# Fitting a helical minibinder to a secreted protein

A tryptophan, flanked along its helix by a tyrosine and two arginines, is the landmark of this binding site. The target is a secreted protein, and the binder is an 81-residue design that lays two helices against it.

Target sequence: MEWLTSLAPVLSPIFGMAGVLGGAWLVYRGNRRKIETDAQAAEASTFVASVQTVTEGFTKLLEQQRATNAQTLERVTTLENRVERLEEEQRQWRRWKAAAVEYIQQLRAMLAKLYTGPPPSPPREIAEDLVDGPGT

Starting binder: SSALKILKKMANDFDEKAEKFLKGLQKLIKLLKKGDDDDDDDDDEEIDALFFKLFKYLILLPPLLIIKEILVEEAEEEDDD

Co-folded model of the target and the binder:
Amino acid sequence: MEWLTSLAPVLSPIFGMAGVLGGAWLVYRGNRRKIETDAQAAEASTFVASVQTVTEGFTKLLEQQRATNAQTLERVTTLENRVERLEEEQRQWRRWKAAAVEYIQQLRAMLAKLYTGPPPSPPREIAEDLVDGPGT
Amino acid sequence: SSALKILKKMANDFDEKAEKFLKGLQKLIKLLKKGDDDDDDDDDEEIDALFFKLFKYLILLPPLLIIKEILVEEAEEEDDD
């Protein structure tokens, strides 16, 4: 649940904004008629200021999230490129291995024409590739 | 990159909804300052509708942030089956 800890700095301001907007709406509905007193004018002015504060806070939140999203996309792209490079290297090693096995088989065939004794045992890592199994 | 496409889509969706919320806030401020000069009955209905729209976006934004963080966490974890 580590995503909860990472989200708290963002979700907490959103709940605060909901509270401010909820309070502002209640004040607005209480003053729905025209402003008739200095106290009602002060409440209306405070209400507008509260919405302006939410607007400024949300703008900063949005800027922070845009930066985080851009960074995240860059990191994922970098990781995908690294995977592609590793897969290409693996394909190159497979081709090199196939060529090496083919060359060893040719040499073994030539040796069999010149020498009747048993050949050296191959290293364990390549032995099954040299046995001519159906899965080579 | 399925993960990259999903993250890009989530980021665009969040950005779109956040801009609409911000524009809604700006419009609300404009209507509240204007209300002293005009027919208050028409403004009252528009202002109520705008508040409901703003609350709608406030409800929609947290799930997008949560989904993004879950996807980022999965993308950063290497096969932790």
């Amino acid at each position: 649940m580590e995503w909860l800890t990472s989200l708290a700095p963002v979700l907490s301001p959103i709940f605060g904004m909901a509270g401010v907007l909820g309070g502002a709406w209640l004040v607005y509905r209480g003053n729905r008629r025209k402003i008739e007193t200095d106290a009602q004018a002060a409440e209306a002015s405070t209400f507008v200021a509260s919405v302006q504060t939410v607007t400024e806070g949300f703008t900063k939140l949005l800027e922070q999230q845009r930066a985080t999203n851009a960074q995240t996309l860059e990191r994922v792209t970098t990781l995908e490129n690294r995977v592609e490079r590793l897969e290409e290297e693996q394909r190159q090693w497979r081709r090199w291995k196939a060529a090496a096995v083919e060359y060893i088989q040719q040499l073994r065939a030539m040796l069999a024409k010149l020498y009747t004794g048993p050949p050296p045992s191959p290293p364990r890592e390549i032995a099954e590739d040299l046995v001519d199994g159906p899965g080579t | 990159s399925s993960a990259l496409k999903i993250l890009k889509k989530m980021a665009n969706d969040f950005d779109e909804k956040a801009e609409k919320f911000l524009k809604g806030l700006q419009k609300l401020i404009k209507l509240l300052k204007k209300g002293d000069d005009d027919d208050d009955d028409d403004d009252d209905e528009e202002i109520d509708a705008l508040f409901f729209k703003l609350f709608k976006y406030l409800i929609l934004l947290p799930p997008l942030l949560i989904i993004k963080e879950i996807l980022v966490e999965e993308a950063e974890e290497e096969d932790d089956d």

Every structure here is predicted, and every binding outcome is calculated from those structures rather than measured. Each trial alters the best design so far, called the reference. Changes are always in the binder.

## Trial 1: A18P/L65I

Binder Ala18 rests against target Phe58 and Leu62, while binder Leu65 touches target Val10 and Gln65. A18P/L65I is expected to lower affinity sharply, and no reliable complex emerges. Proline lacks the backbone hydrogen a helix needs and may distort the first helix, although isoleucine could share the blame.

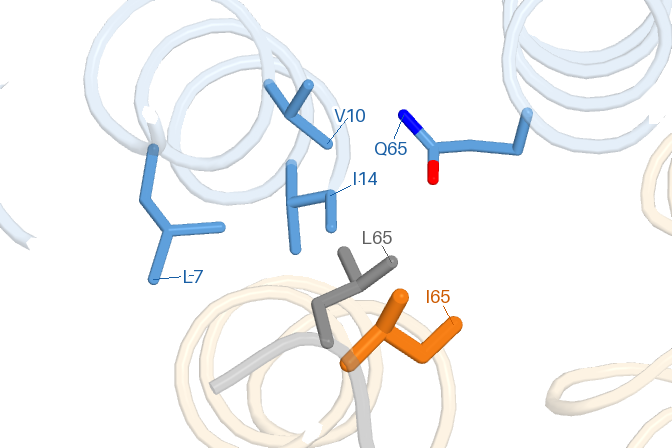
L65I, overlaid on the earlier design's pose near target Leu7, Val10, Ile14 and Gln65, with the old side chain gray, the new one orange and target residues blue. In every panel, a dashed line is a polar contact in that particular model; the description keeps to bonds found in a majority of the models.

## Trial 2: A18I/F52Y

Ala18 changes again, along with Phe52, which lies against target Trp25. The bottom line is poorer predicted binding, with the binder's placement uncertain. Isoleucine may crowd the alanine's space, or tyrosine's hydroxyl may sit badly beside the tryptophan.

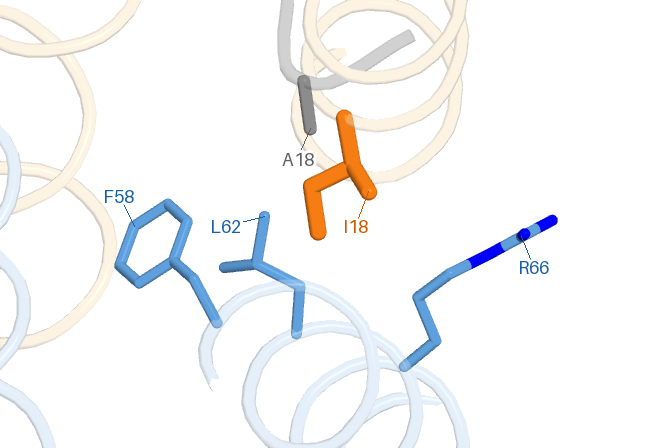
A18I beside target Phe58, Leu62 and Arg66.

## Trial 3: I47T/I66V

In the binder's second helix, Ile47 contacts target Tyr28, and Ile66 contacts target Trp3 and Leu7. With I47T/I66V, predicted binding goes down, and the model settles on no clear arrangement. Both replacements remove nonpolar surface, plausibly loosening the fit against these aromatic residues.

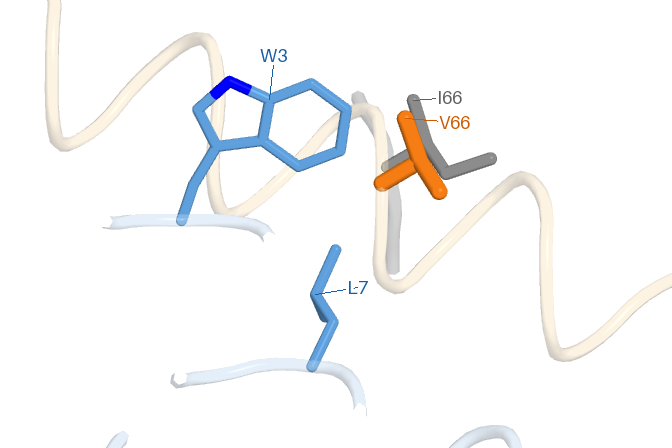
I66V beside target Trp3 and Leu7.

## Trial 4: E19P/L22I

Binder Glu19 forms a salt bridge with target Arg66, and binder Leu22 leans on target Phe58. Predicted affinity declines steeply from the reference, leaving no trustworthy pose. Proline both removes the charge and strains the helix, making it the likelier culprit, though the two changes are not separated.

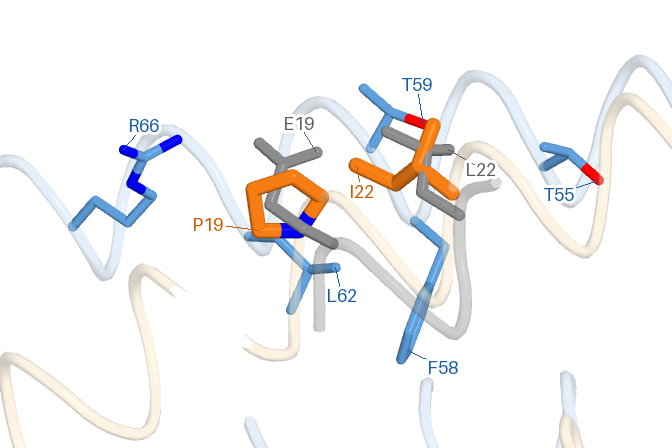
L22I and E19P near target Thr55, Phe58, Leu62 and Arg66.

## Trial 5: A18T/D40Q

This pair combines Ala18, next to target Phe58 and Leu62, with Asp40, which has no lasting contact with the target. The A18T/D40Q mutation compromises predicted affinity, and the binding geometry is unresolved. Threonine is polar and branches close to the backbone, which probably suits this helical, hydrophobic spot poorly.

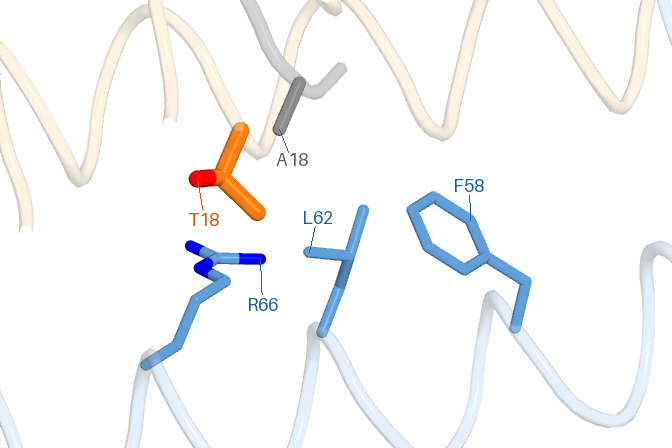
A18T beside target Phe58, Leu62 and Arg66.

## Trial 6: L32I/E76W

Binder Leu32 covers target Phe47 and Val48, while binder Glu76 pairs with target Arg75. L32I/E76W is expected to lower affinity, and it yields no dependable complex. Tryptophan cannot keep the salt bridge, which may matter more than exchanging leucine for its isomer.

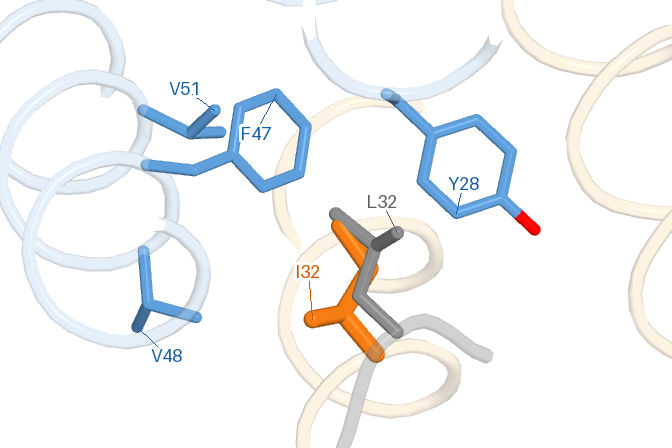
L32I among target Tyr28, Phe47, Val48 and Val51.

## Trial 7: F14T/L22I

Binder Phe14 lies against target Gln65, and Leu22 against target Phe58. The result is poorer predicted binding, with no well-defined pose. Threonine gives up a broad ring surface, and both new residues favor helices less. L22I has now appeared in two setbacks, but never alone.

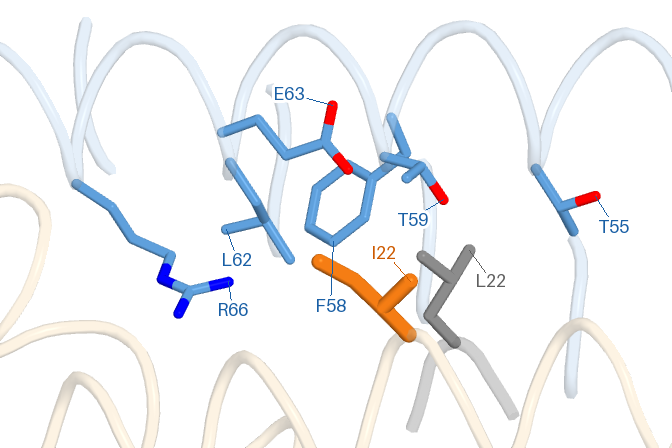
L22I near target Thr55, Phe58, Thr59 and Leu62.

## Trial 8: L32V/E78R

Leu32, over target Phe47 and Val48, changes together with Glu78, which makes no steady target contact. Predicted binding goes up, and this design becomes the reference.

Val32 keeps Phe47 but releases Val48, and Arg78 finds no stable partner. Binder Leu25 gains target Val51 and binder Leu28 gains target Phe47, while binder Asp44 loses its salt bridge to target Arg32. The shorter valine may let neighboring leucines settle closer, though the charge reversal could also contribute.

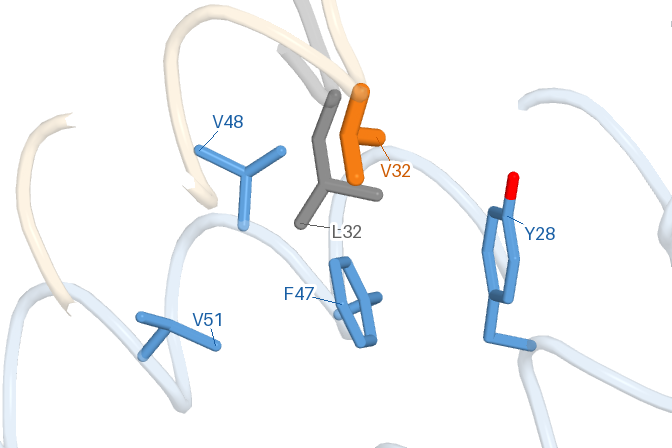
L32V among target Tyr28, Phe47, Val48 and Val51.

## Trial 9: A18W/K68T

Ala18 still faces target Phe58 and Leu62, and binder Lys68 hydrogen-bonds to target Gln65 and Asn69. Predicted affinity falls far below the reference, with no credible pose. Tryptophan is probably too large for the alanine's space, and threonine may be too short to reach the lysine's partners.

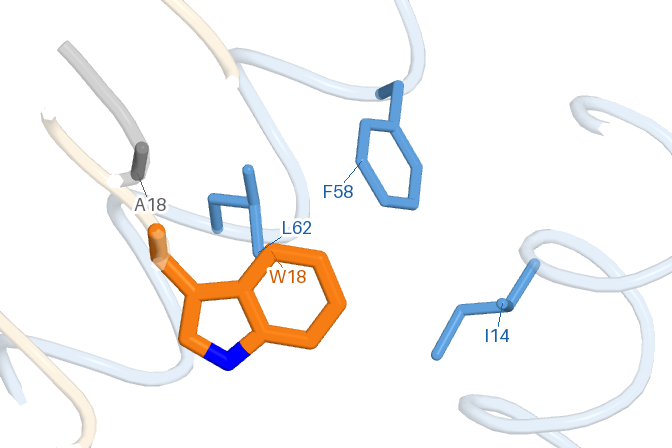
A18W near target Ile14, Phe58 and Leu62.

## Trial 10: L28F/D48Y

Binder Leu28 contacts target Phe47 and Val51, and in this reference Asp48 forms a salt bridge with target Arg32. The L28F/D48Y mutation severely compromises predicted affinity, and the binder cannot be placed reliably. Tyrosine removes a negative charge beside the target's arginines, while phenylalanine may overfill the leucine's place.

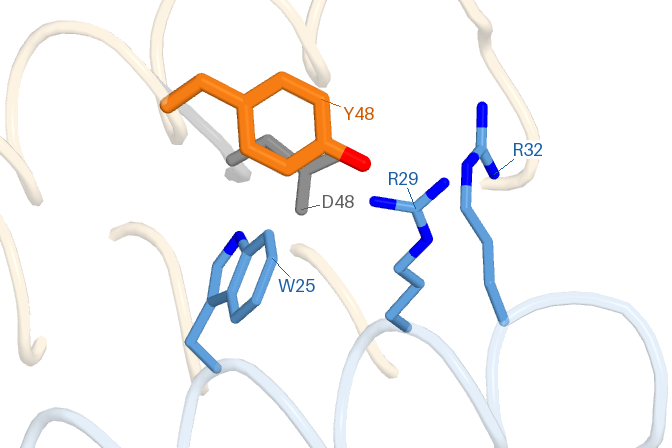
D48Y near target Trp25, Arg29 and Arg32.

## Trial 11: F51W/E69M

Binder Phe51 sits against target Trp25 and Phe47, and Glu69 against target Leu7. F51W/E69M is expected to lower affinity substantially.

Trp51 keeps both partners and adds target Leu21 and Gly22, while Met69 retains Leu7. The binder's first helix gains some contacts but loses others, including Phe21 with target Leu21 and Leu25 with target Val54. The larger ring may displace its neighbors, although the contacts alone do not explain so large a drop.

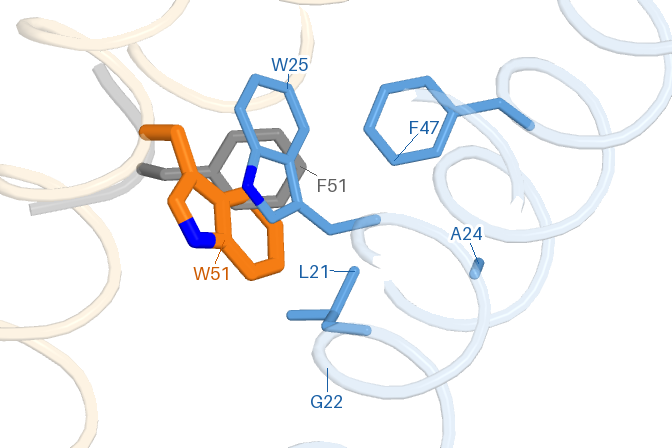
F51W among target Leu21, Gly22, Trp25 and Phe47.

## Trial 12: L7W/K68N

Binder Leu7 touches target Val76, and Lys68 bonds to target Gln65 and Asn69. On balance, the prediction is poorer binding.

Trp7 trades Val76 for target Asn69, Thr72 and Leu73, and Asn68 keeps only the bond to Asn69. Binder Lys8, Ala11 and Lys33 lose their contacts with target Leu73, Asn69 and Val48, respectively. Tryptophan seems to take over its neighbors' surface, and the lost hydrogen bond may add to the cost.

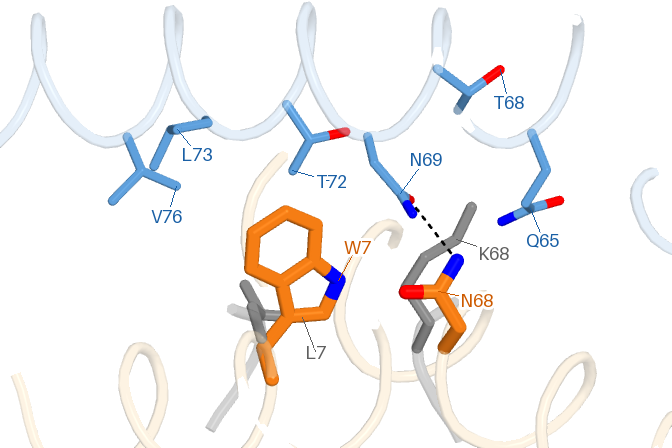
L7W and K68N near target Gln65, Asn69, Thr72, Leu73 and Val76.

## Trial 13: L7I/P62K

Binder Leu7, on target Val76, changes with Pro62, which nestles against target Leu11 and Ile14. Predicted binding goes down markedly, and no convincing complex forms in the model. Lysine brings a charge to a greasy patch, and losing proline may reshape the second helix. Isoleucine's share is unknown.

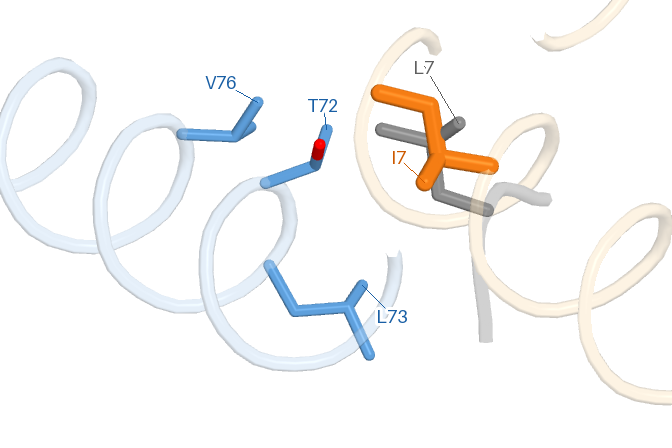
L7I beside target Thr72, Leu73 and Val76.

## Trial 14: A11I/L65Q

Binder Ala11 touches target Asn69, and binder Leu65 touches target Val10 and Gln65. Predicted affinity shows no real departure from the reference, so neither change is kept.

Ile11 holds Asn69 and adds target Leu73. The binder's new Gln65 gives up Val10, contacts target Leu7 and hydrogen-bonds to the target's Gln65. Both positions may be tolerant, or a gain at one may offset a loss at the other.

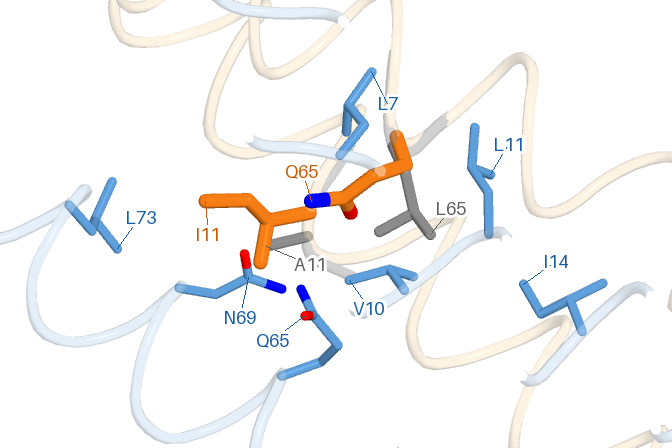
L65Q and A11I near target Leu7, Val10, Gln65, Asn69 and Leu73.

## Trial 15: D48L

Asp48, the salt-bridge partner of target Arg32, now changes alone. The D48L mutation greatly compromises predicted affinity, leaving the pose undetermined. Leucine has a similar branched shape but no charge. Together with trial 10, this suggests that the arginine-rich patch needs an acidic partner.

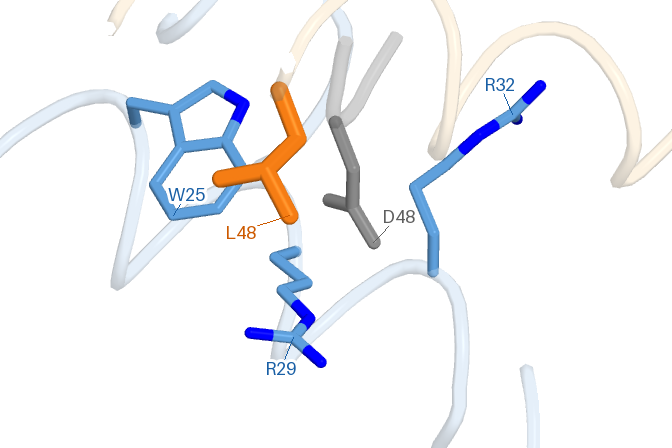
D48L near target Trp25, Arg29 and Arg32.

## Trial 16: L4A

Binder Leu4 contacts target Val76 and makes a backbone hydrogen bond to target Glu80. L4A is expected to raise affinity, and it joins L32V/E78R in the reference.

Ala4 loses Val76 but keeps the hydrogen bond, and binder Ala3 adds its own backbone bond to Glu80. Removing bulk probably lets the start of the helix, with its free backbone NH groups, approach the glutamate.

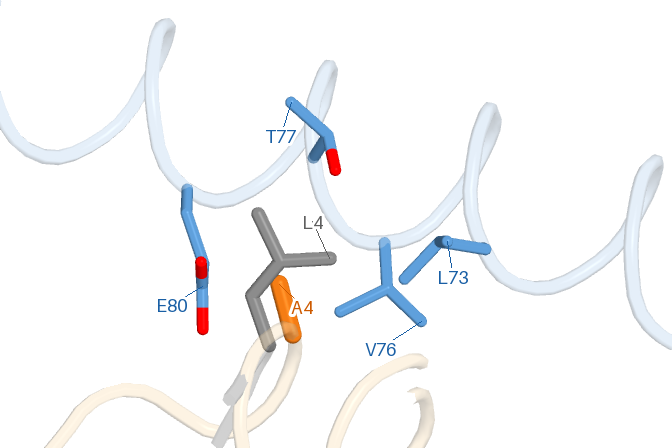
L4A near target Leu73, Val76, Thr77 and Glu80.

## Trial 17: A18L/D81N

Ala18, against target Phe58 and Leu62, is paired with terminal Asp81, which has no regular target partner. The upshot is much poorer predicted binding, without a reliable pose. Leucine is hydrophobic and comfortable in helices, so its size is the likely problem, though D81N is not tested alone.

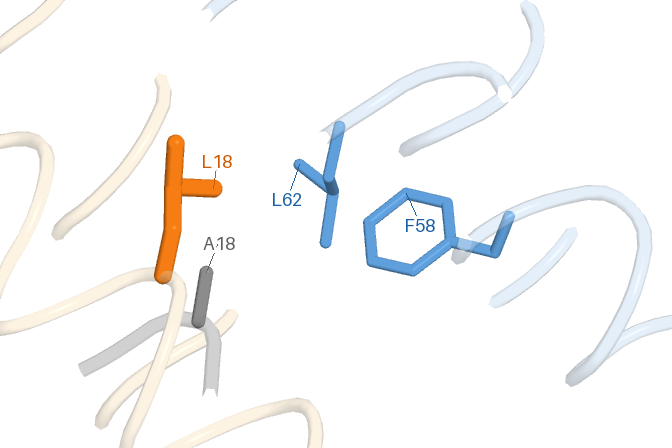
A18L beside target Phe58 and Leu62.

## Trial 18: A3I/F51M

Binder Ala3 bonds through its backbone to target Glu80, and Phe51 lies against target Trp25 and Phe47. Predicted binding goes up, and both changes enter the reference.

Ile3 keeps the bond and reaches target Val76, which Leu4 once covered. Met51 keeps Trp25 and exchanges Phe47 for target Leu21. Binder Val32 gains target Tyr28 and Ala44, while binder Asp44 and Ile47 leave Tyr28. Asp44 also swaps its packing against target Arg32 for a restored salt bridge. Flexible methionine may fit more easily than a rigid ring, but either change could drive the gain.

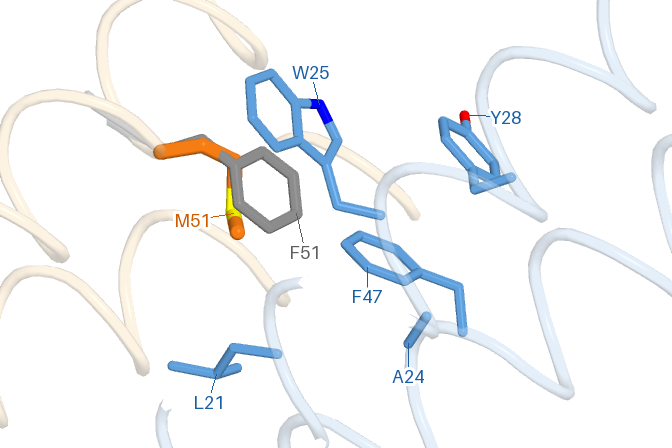
F51M among target Leu21, Trp25, Tyr28 and Phe47.

## The resulting design

The best design overall carries A3I/L4A/L32V/F51M/E78R. It is predicted to bind far better than the start, with a confidently modelled interface.

Final binder: SSIAKILKKMANDFDEKAEKFLKGLQKLIKLVKKGDDDDDDDDDEEIDALMFKLFKYLILLPPLLIIKEILVEEAEERDDD

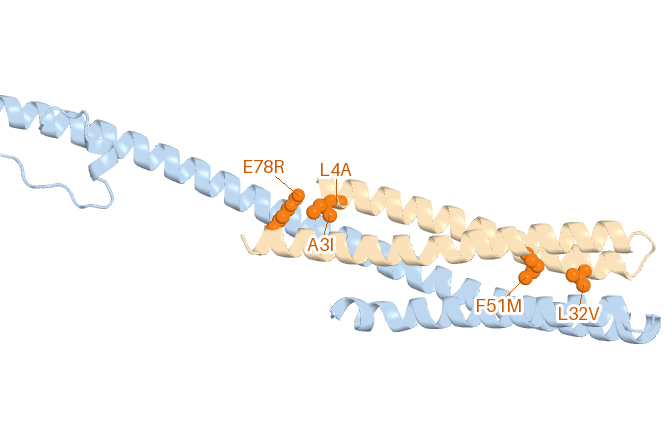
The whole final complex, with the target pale blue, the binder pale orange and side chains that differ from the start as orange spheres.

## What this target wants

The predictions favor a long nonpolar face with modest side chains. Binder Phe21, Leu22, Leu25, Leu28, Ile29 and Val32 cover the target from Phe47 to Phe58. Met51, Phe52 and Phe55 gather around target Trp25, while Pro62 and Ile66 meet target Leu11 and Leu7. Binder position 18 appears to need alanine's small size, since every replacement fares worse, albeit always alongside another change.

Acidic residues are favored opposite the target's arginines. The strongest case is binder Asp48, which in the final model pairs with target Arg29 and hydrogen-bonds to Trp25. Binder Asp44 meets target Arg32, Asp15 and Glu19 meet Arg66, and Glu76 meets Arg75. Near target Glu80, the models favor a small residue at binder position 4 and accommodate isoleucine at 3.

With less certainty, because these changes come in pairs, the predictions argue against new prolines in the first helix, tryptophan at binder positions 7, 18 or 51, lysine at 62 and shortening Lys68.